Interviewer: A glycine, the second of an adjacent pair, lies at the heart of this site on a Ras-associating domain-containing protein from Salmonidae. The binder is an antibody Fv, numbered sequentially along each chain.

Target: MLAGRSSKRQLFLLPGGIERHLKIKTCSVSLDAIEELCNEIGLHRLESMDEYAIFLVTHRGQNVRPLNKREYILDIATEAEPVDSNYSLWFRRVIWTQPLKFDNELCVTMHYNQV

Starting design: VH: EVQLQESGPSLVKPSQTLSLTCSVTGDSVTSGSSSWIRKFPGNKLEYMGYINSKGDTYYHPSLKSRISITRDTSKNQYYLQLNSVTTEDTATYYCASNGKYVWGAGTTVTVSS VL: DIVLTQSPATLSVTPGDSVSLSCRASQSIYIELHWYQQKSHESPRLLIKYTKARASGIPSRFSGSGSGTDFTLSINSVETEDFGMYFCQQSSSKPYTFGGGTKLEIK

Predicted structure:
């Protein structure tokens, strides 16, 4: 049980084999990490935030789920760790392919509706 | 200041195994991804692979059958092993820290009879 | 594999000139293109990451631009310490690949 943690240095995996640890607070959402990582790679924040997402990766890469921009990162990490102690958070460009792009309406809508 | 230094043989015979060591100072080998890159005669660069902070490896597909990247956290070192070398493996080998964008000075390895 | 084609192969200039080095990708890599400098007998040094983000300690005379398949490294008012090899590298798709390089040399 990790309830009540105020902050954690959370690992994020970037393209090119790059790793970054960010200080994540209990109030930090996925969008906060996206903004910080976009700034690191020199993207202007408004255009880049629509093109990148944080992904929760479990089961050695078998399960990949994009985080809603409003999901609390520490909640996600706390819920993932007992299920897969080797979980990871990836920072990646969102690439929608057919038919996955036709399924994205539900994921995108659900992520925005949870705020 | 982070510094990386390659060490190992400068001459290896064909069919043998090339073994190189990267010694890291000023940072931990577990603080980020540790990679090997080589530069062939003629200035062609090849990204050979990495070992990340969790110990997961990535290898270039053309090398996957004969490459191994490992580490020893107690010595703060990581290693390249390349089996069954040929003269085409003659190159300058660099170790690099991906997250710090720091490269070692490089070590030239010649594969020759 | 994504092929990065750098041009020109050699660029001869006088200190004070401004130059542009080209890197073209065989397919879109969006903005995931990085520039390295390597001088004789030295380690490669990162200049620009992600198309336009200058690495720490890199002079402002270096700048990067482009997206998709066409990328440019610009050097305003070349200085004597700038002569050497320049490589582009992509991190969009494994295997990660490098361009063939551009040699910047004194005229």
């Amino acid at each position: 049980m990790l309830a009540g943690r105020s902050s954690k240095r959370q690992l994020f995996l970037l393209p090119g084999g790059i790793e970054r640890h960010l200080k994540i607070k209990t109030c930090s959402v996925s969008l906060d990490a996206i903004e910080e990582l976009c700034n690191e790679i020199g993207l202007h924040r408004l255009e880049s935030m629509d093109e990148y997402a944080i992904f929760l990766v479990t089961h050695r890469g078998q399960n990949v789920r994009p985080l809603n921009k409003r999901e609390y990162i520490l909640d996600i990490a706390t819920e993932a760790e007992p299920v897969d102690s080797n979980y990871s958070l990836w920072f990646r460009r969102v690439i929608w392919t057919q038919p996955l792009k036709f399924d994205n309406e539900l994921c995108v809508t659900m992520h925005y509706n949870q705020v | 200041e982070v510094q990386l230094q390659e060490s190992g043989p400068s001459l290896v015979k064909p069919s043998q195994t090339l073994s190189l060591t990267c010694s890291v100072t000023g940072d931990s080998v577990t603080s980020g991804s540790s990679s090997w890159i080589r530069k062939f005669p003629g200035n062609k660069l090849e990204y050979m692979g990495y070992i990340n902070s969790k110990g997961d490896t990535y290898y270039h597909p053309s090398l996957k059958s004969r490459i191994s990247i490992t580490r020893d956290t107690s010595k703060n070192q990581y290693y390249l092993q390349l089996n069954s070398v040929t003269t085409e493996d003659t190159a300058t080998y660099y170790c690099a820290s991906n997250g710090k964008y720091v490269w070692g000075a490089g070590t030239t390895v010649t594969v020759s009879s | 594999d994504i092929v990065l084609t750098q041009s020109p192969a050699t660029l001869s200039v006088t200190p004070g000139d401004s130059v542009s080095l080209s890197c073209r990708a065989s397919q879109s890599i969006y903005i995931e293109l990085h520039w390295y400098q390597q001088k004789s007998h030295e380690s490669p040094r990162l200049l620009i990451k992600y198309t336009k983000a200058r690495a720490s300690g890199i002079p402002s005379r270096f700048s990067g631009s482009g997206s998709g398949t066409d990328f440019t490294l610009s050097i305003n008012s070349v200085e004597t310490e700038d002569f050497g090899m320049y490589f582009c590298q992509q991190s969009s798709s494994k295997p990660y690949t490098f361009g063939g390089g551009t040699k910047l040399e004194i005229k």

How does the antibody meet that glycine?

Designer: Target Gly17 has no side chain to shield its backbone, which hydrogen-bonds with VH Ser33 and Asn98. Nearby, VH engages target Glu19 and Arg20, while VL covers target Pro15, Ile41 and Tyr52. All structures and outcomes here come from prediction, not measurement, and real binding may differ.

Interviewer: What happens in the first trial, VH G32V in CDR-H1?

Designer: It ranks worse. VH Gly32 only grazes target Glu19, and with valine the complex cannot be placed reliably. The loop may need glycine's small size or flexibility.

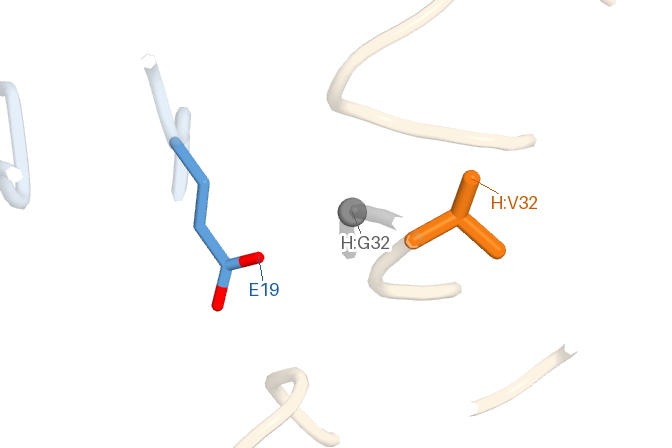
VH G32V near target Glu19, with the old side chain gray, the new one orange and target residues blue. Only one of the repeated predictions is pictured each time, with dashes for its possible hydrogen bonds; the description keeps to bonds found in a majority of the models.

Interviewer: And VH S53A, in CDR-H2?

Designer: A large predicted loss. VH Ser53 hydrogen-bonds to target Glu19 through both backbone and side chain. Alanine leaves no dependable pose, plausibly because the hydroxyl serving that carboxylate is gone.

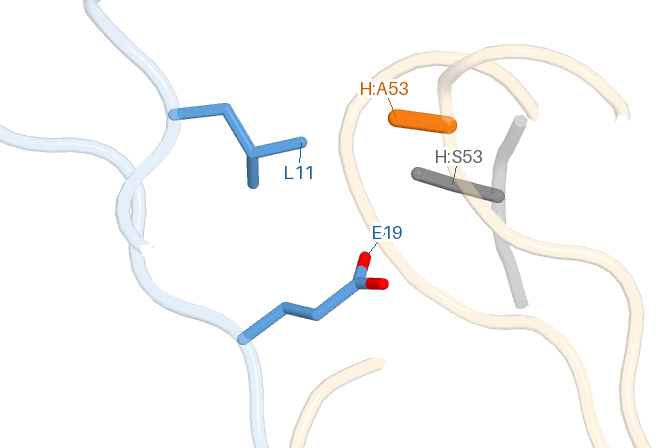
VH S53A with target Leu11 and Glu19.

Interviewer: What about proline there, VH S53P?

Designer: That also ranks far worse, with the pose uncertain. Proline lacks both the hydroxyl and a backbone NH, so it cannot donate a hydrogen bond to target Glu19.

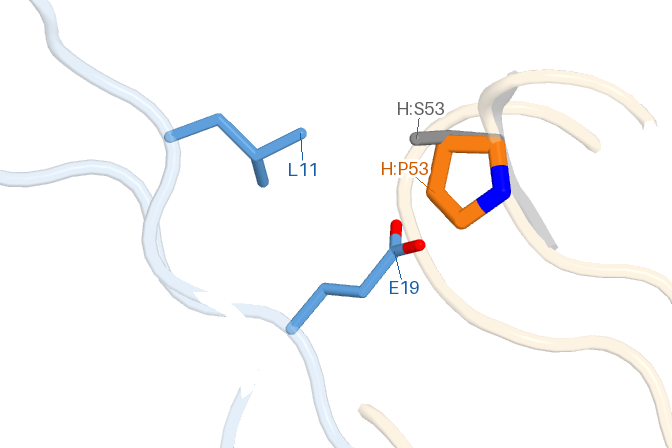
VH S53P laid onto the earlier pose, with target Leu11 and Glu19.

Interviewer: How do VH N98L and Y101W fare together in CDR-H3?

Designer: The modelled interaction gets much weaker. VH Asn98 bonds to the target's Gly17 backbone, and VH Tyr101 rests against target Ile18. The variant has no trustworthy placement. Lost polarity or added bulk could be responsible, but the mutations aren't separated.

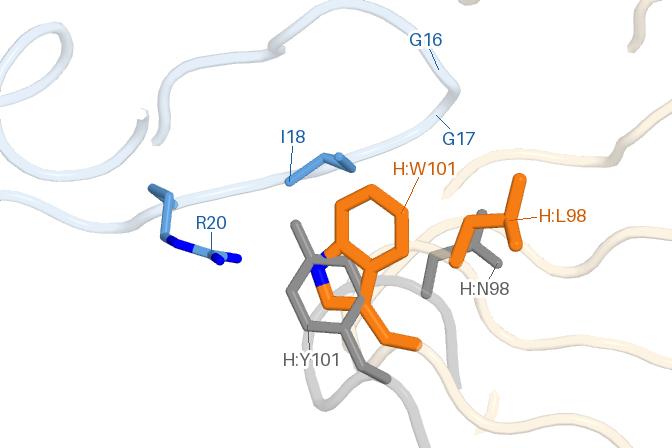
VH N98L and Y101W with target Gly16, Gly17, Ile18 and Arg20.

Interviewer: And VL Y50A in CDR-L2, with S91Q in CDR-L3?

Designer: The pair ranks far worse, without a reliable pose. Alanine removes the ring lying against target Ile41, while glutamine adds length where serine skims target Pro15 and Gly16. Either could do the harm.

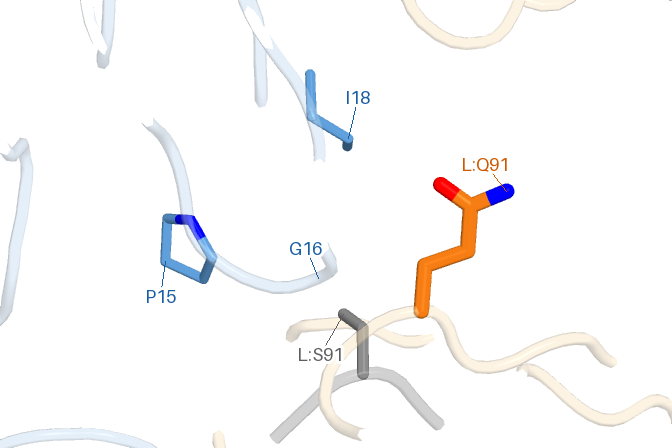
VL S91Q with target Pro15, Gly16 and Ile18.

Interviewer: What does VH N98T do alone?

Designer: The ranking is essentially unchanged. Threonine gives up the hydrogen bond to target Gly17 but fits against Gly17 and Ile18, which may compensate. The starting sequence remains the working design.

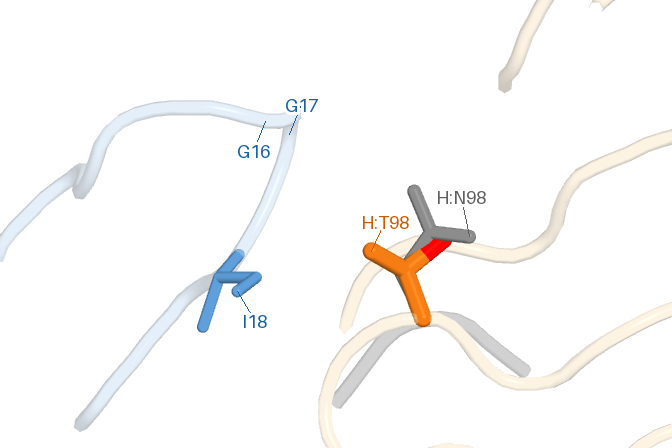
VH N98T with target Gly16, Gly17 and Ile18.

Interviewer: Next is VL A53V, in CDR-L2.

Designer: A large predicted gain, and it becomes the working design. Alanine scarcely reaches target Ile41 and Gly42, whereas valine presses against Ile41. VL Lys52 also settles against target Gly42, though VL Tyr30 loses its hydrogen bond to target Glu51. The extra methyl groups probably cover hydrophobic surface that alanine leaves open.

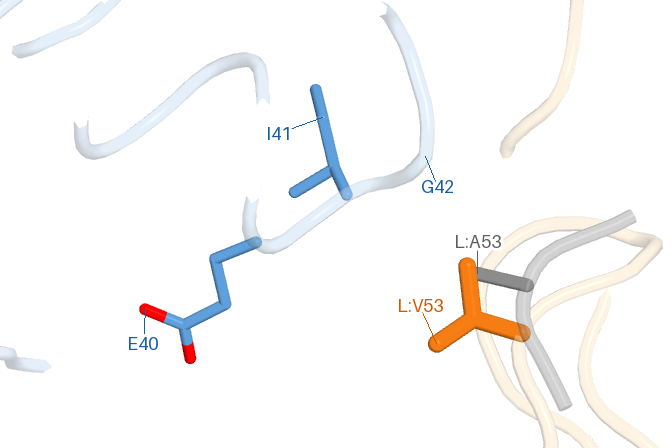
VL A53V with target Glu40, Ile41 and Gly42.

Interviewer: What about VL S91V on that background?

Designer: It ranks about level and isn't kept. Valine meets target Pro15 and Gly16 more fully than serine. VH gains hydrogen bonds to target Glu19 and Gly16, but VH Gly99 loses its bond to target Arg20, so the changes may offset each other.

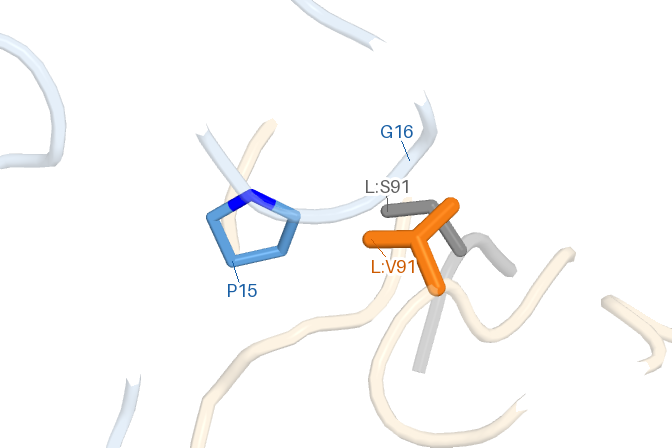
VL S91V with target Pro15 and Gly16.

Interviewer: And VL E32D, in CDR-L1?

Designer: No real predicted change, so glutamate stays. The shorter aspartate loses target Pro15 and finds no stable partner, while VL Tyr30 regains its bond to target Glu51. That proline contact seems dispensable here.

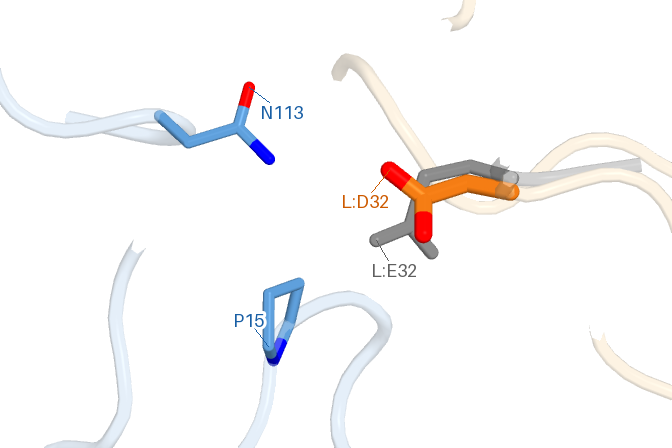
VL E32D with target Pro15 and Asn113.

Interviewer: What comes of VH N52R, in CDR-H2, with VL Y50F?

Designer: The modelled interaction gets stronger, and both join the working design. Asparagine only brushes target Glu19, while arginine reaches target Leu13, despite approaching the similarly charged target Arg92. Phenylalanine keeps tyrosine's contact with target Ile41, a nonpolar partner with no need for a hydroxyl. VH Ser33 and Asn98 add bonds to target Glu19 and Gly16, respectively. Neither mutation can take the credit alone.

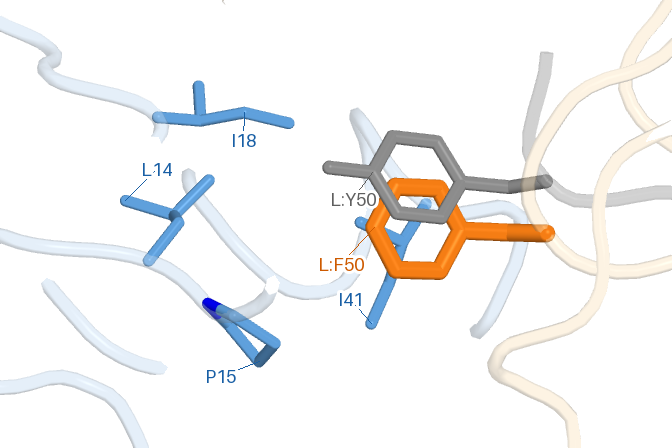
VL Y50F with target Leu14, Pro15, Ile18 and Ile41.

Interviewer: Suppose VH R52N restores asparagine, alongside VH G99W in CDR-H3?

Designer: That ranks far worse. The target Leu13 contact goes, and tryptophan merely grazes target Glu19 and Arg20, where glycine's backbone bonds to Arg20. The pose moves, and VH Asn98 and Tyr101 lose contacts along target Gly16 to Ile18. Crowding by tryptophan is plausible, but the reversion may contribute.

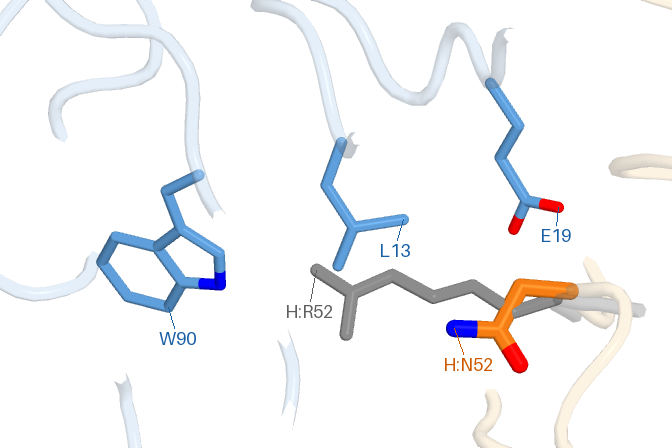
VH R52N with target Leu13, Glu19 and Trp90.

Interviewer: How about VH G32H with VL F50M?

Designer: The predicted loss is large. Histidine, like glycine, hardly meets target Glu19, and methionine still contacts target Ile41, so those contacts don't explain it. Elsewhere some contacts form, but VH Asn98 loses its bond to target Gly16, and VL Lys49 its salt bridge with target Glu40. Either mutation might disturb its neighbours.

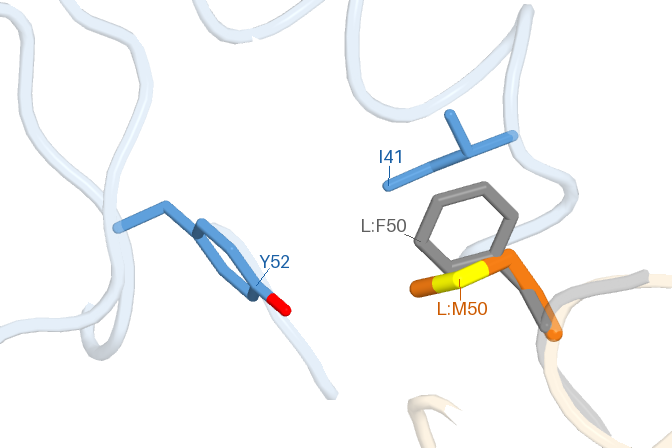
VL F50M with target Ile41 and Tyr52.

Interviewer: What does VL Y30D do in CDR-L1?

Designer: It makes the modelled interaction much weaker. Tyrosine spreads across target Glu51, Tyr52 and Arg93. Aspartate forms a salt bridge with Arg93 and touches target Ile95, but the pose shifts and VH Asn98 loses contacts with the target's glycine pair. A charge pair apparently cannot replace the ring's broad surface.

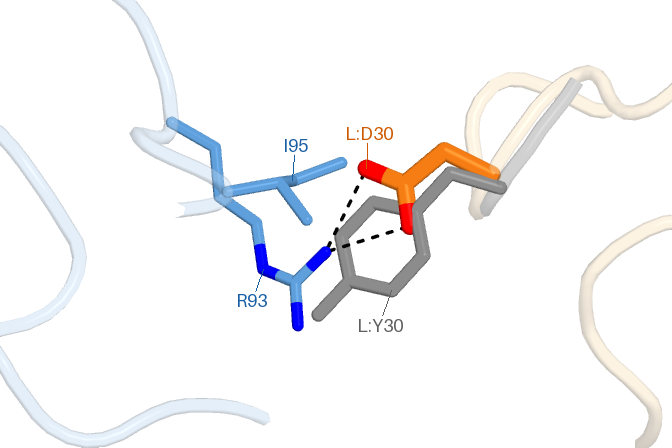
VL Y30D with target Arg93 and Ile95, the old binder laid onto the new pose.

Interviewer: And a nonpolar residue there, VL Y30V?

Designer: This too ranks far worse. Valine retains only target Arg93, while VL Ile31 and Val53 come away from target Ile41 and the salt bridge to target Glu40 breaks. Both replacements suggest that tyrosine's size and shape help seat the antibody.

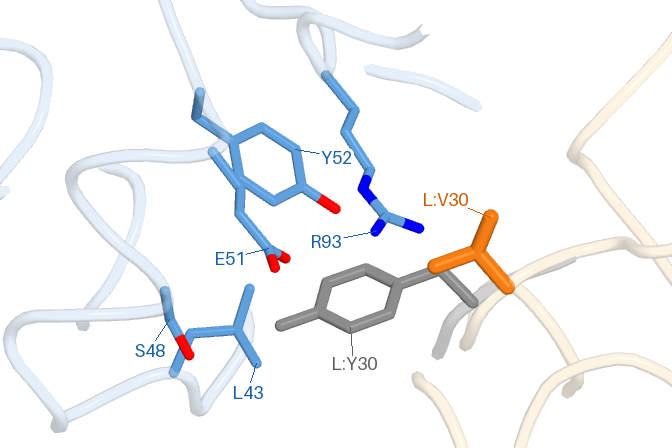
VL Y30V with target Leu43, Ser48, Glu51, Tyr52 and Arg93.

Interviewer: What about VL S91V, now with VH Arg52 and VL Phe50 present?

Designer: This time it ranks better and enters the working design. Valine again sits against target Pro15 and Gly16. Now the bond to target Arg20 survives, VL Lys52 bonds to the target's Gly42 backbone, and VH Arg52 no longer sits close to target Arg92. The same local fit seems to pay off differently depending on its surroundings.

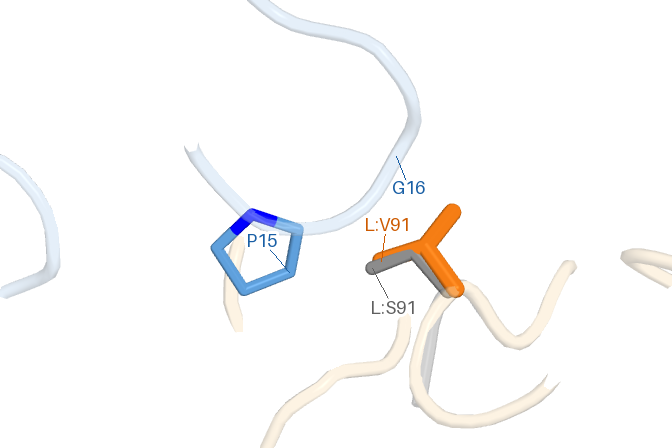
VL S91V with target Pro15 and Gly16.

Interviewer: And VL Y96F, in CDR-L3?

Designer: The prediction barely moves, and tyrosine stays. Phenylalanine keeps the ring against target Gly16 but drops the hydrogen bonds to the Gly16 and Gly17 backbone. VH Asn98 also loses its Gly16 bond. The ring may matter more than the hydroxyl.

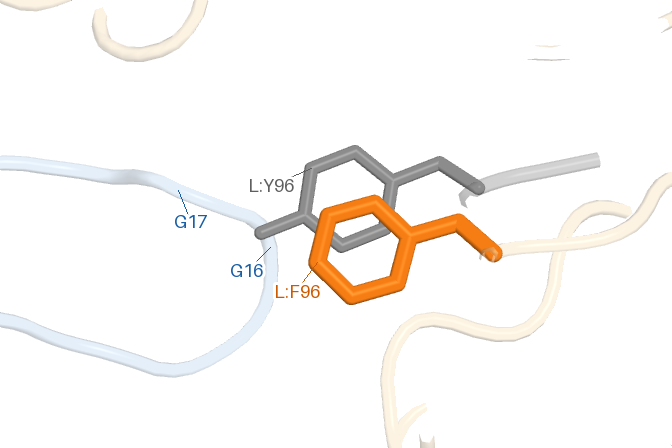
VL Y96F with target Gly16 and Gly17.

Interviewer: What about VH K54R, in CDR-H2?

Designer: It ranks about the same, so lysine remains. Both long, basic side chains hydrogen-bond to the backbone of target Tyr87, and arginine brings no evident advantage.

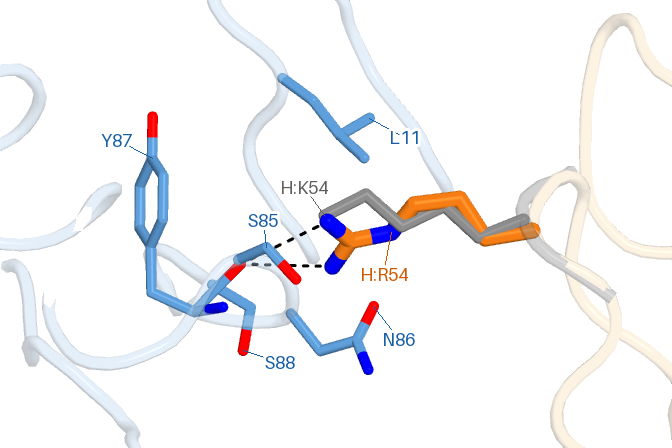
VH K54R with target Leu11, Ser85, Asn86, Tyr87 and Ser88.

Interviewer: Which design comes out best overall?

Designer: The one carrying VH N52R with VL Y50F, A53V and S91V. It ranks far better than the start, with a confidently predicted interface.

Final design: VH: EVQLQESGPSLVKPSQTLSLTCSVTGDSVTSGSSSWIRKFPGNKLEYMGYIRSKGDTYYHPSLKSRISITRDTSKNQYYLQLNSVTTEDTATYYCASNGKYVWGAGTTVTVSS VL: DIVLTQSPATLSVTPGDSVSLSCRASQSIYIELHWYQQKSHESPRLLIKFTKVRASGIPSRFSGSGSGTDFTLSINSVETEDFGMYFCQQVSSKPYTFGGGTKLEIK

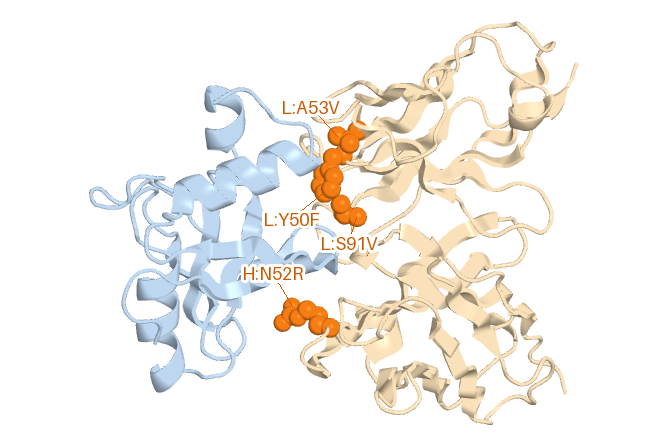
The final complex, with the target pale blue, the binder pale orange and side chains that differ from the start as orange spheres.

Interviewer: So what does this target want from a binder?

Designer: The predictions favor a close fit along target Pro15 to Arg20, with a hydrogen-bonding serine at VH 53 for Glu19 and, in the right background, valine at VL 91 against Pro15 and Gly16. Target Ile41 suits nonpolar cover from VL Val53, with VL Phe50 alongside. The patch of target Glu51, Tyr52 and Arg93 favors the broad ring of VL Tyr30. VH Arg52 reaches target Leu13, though its benefit is seen only together with VL Y50F.

Conservative changes are tolerated at VH 54 and 98 and VL 32 and 96. The predictions argue against shrinking VL Tyr30, even for a salt bridge, or stripping the hydroxyl from VH Ser53. They also discourage enlarging VH Gly32 and, less certainly, VH Gly99.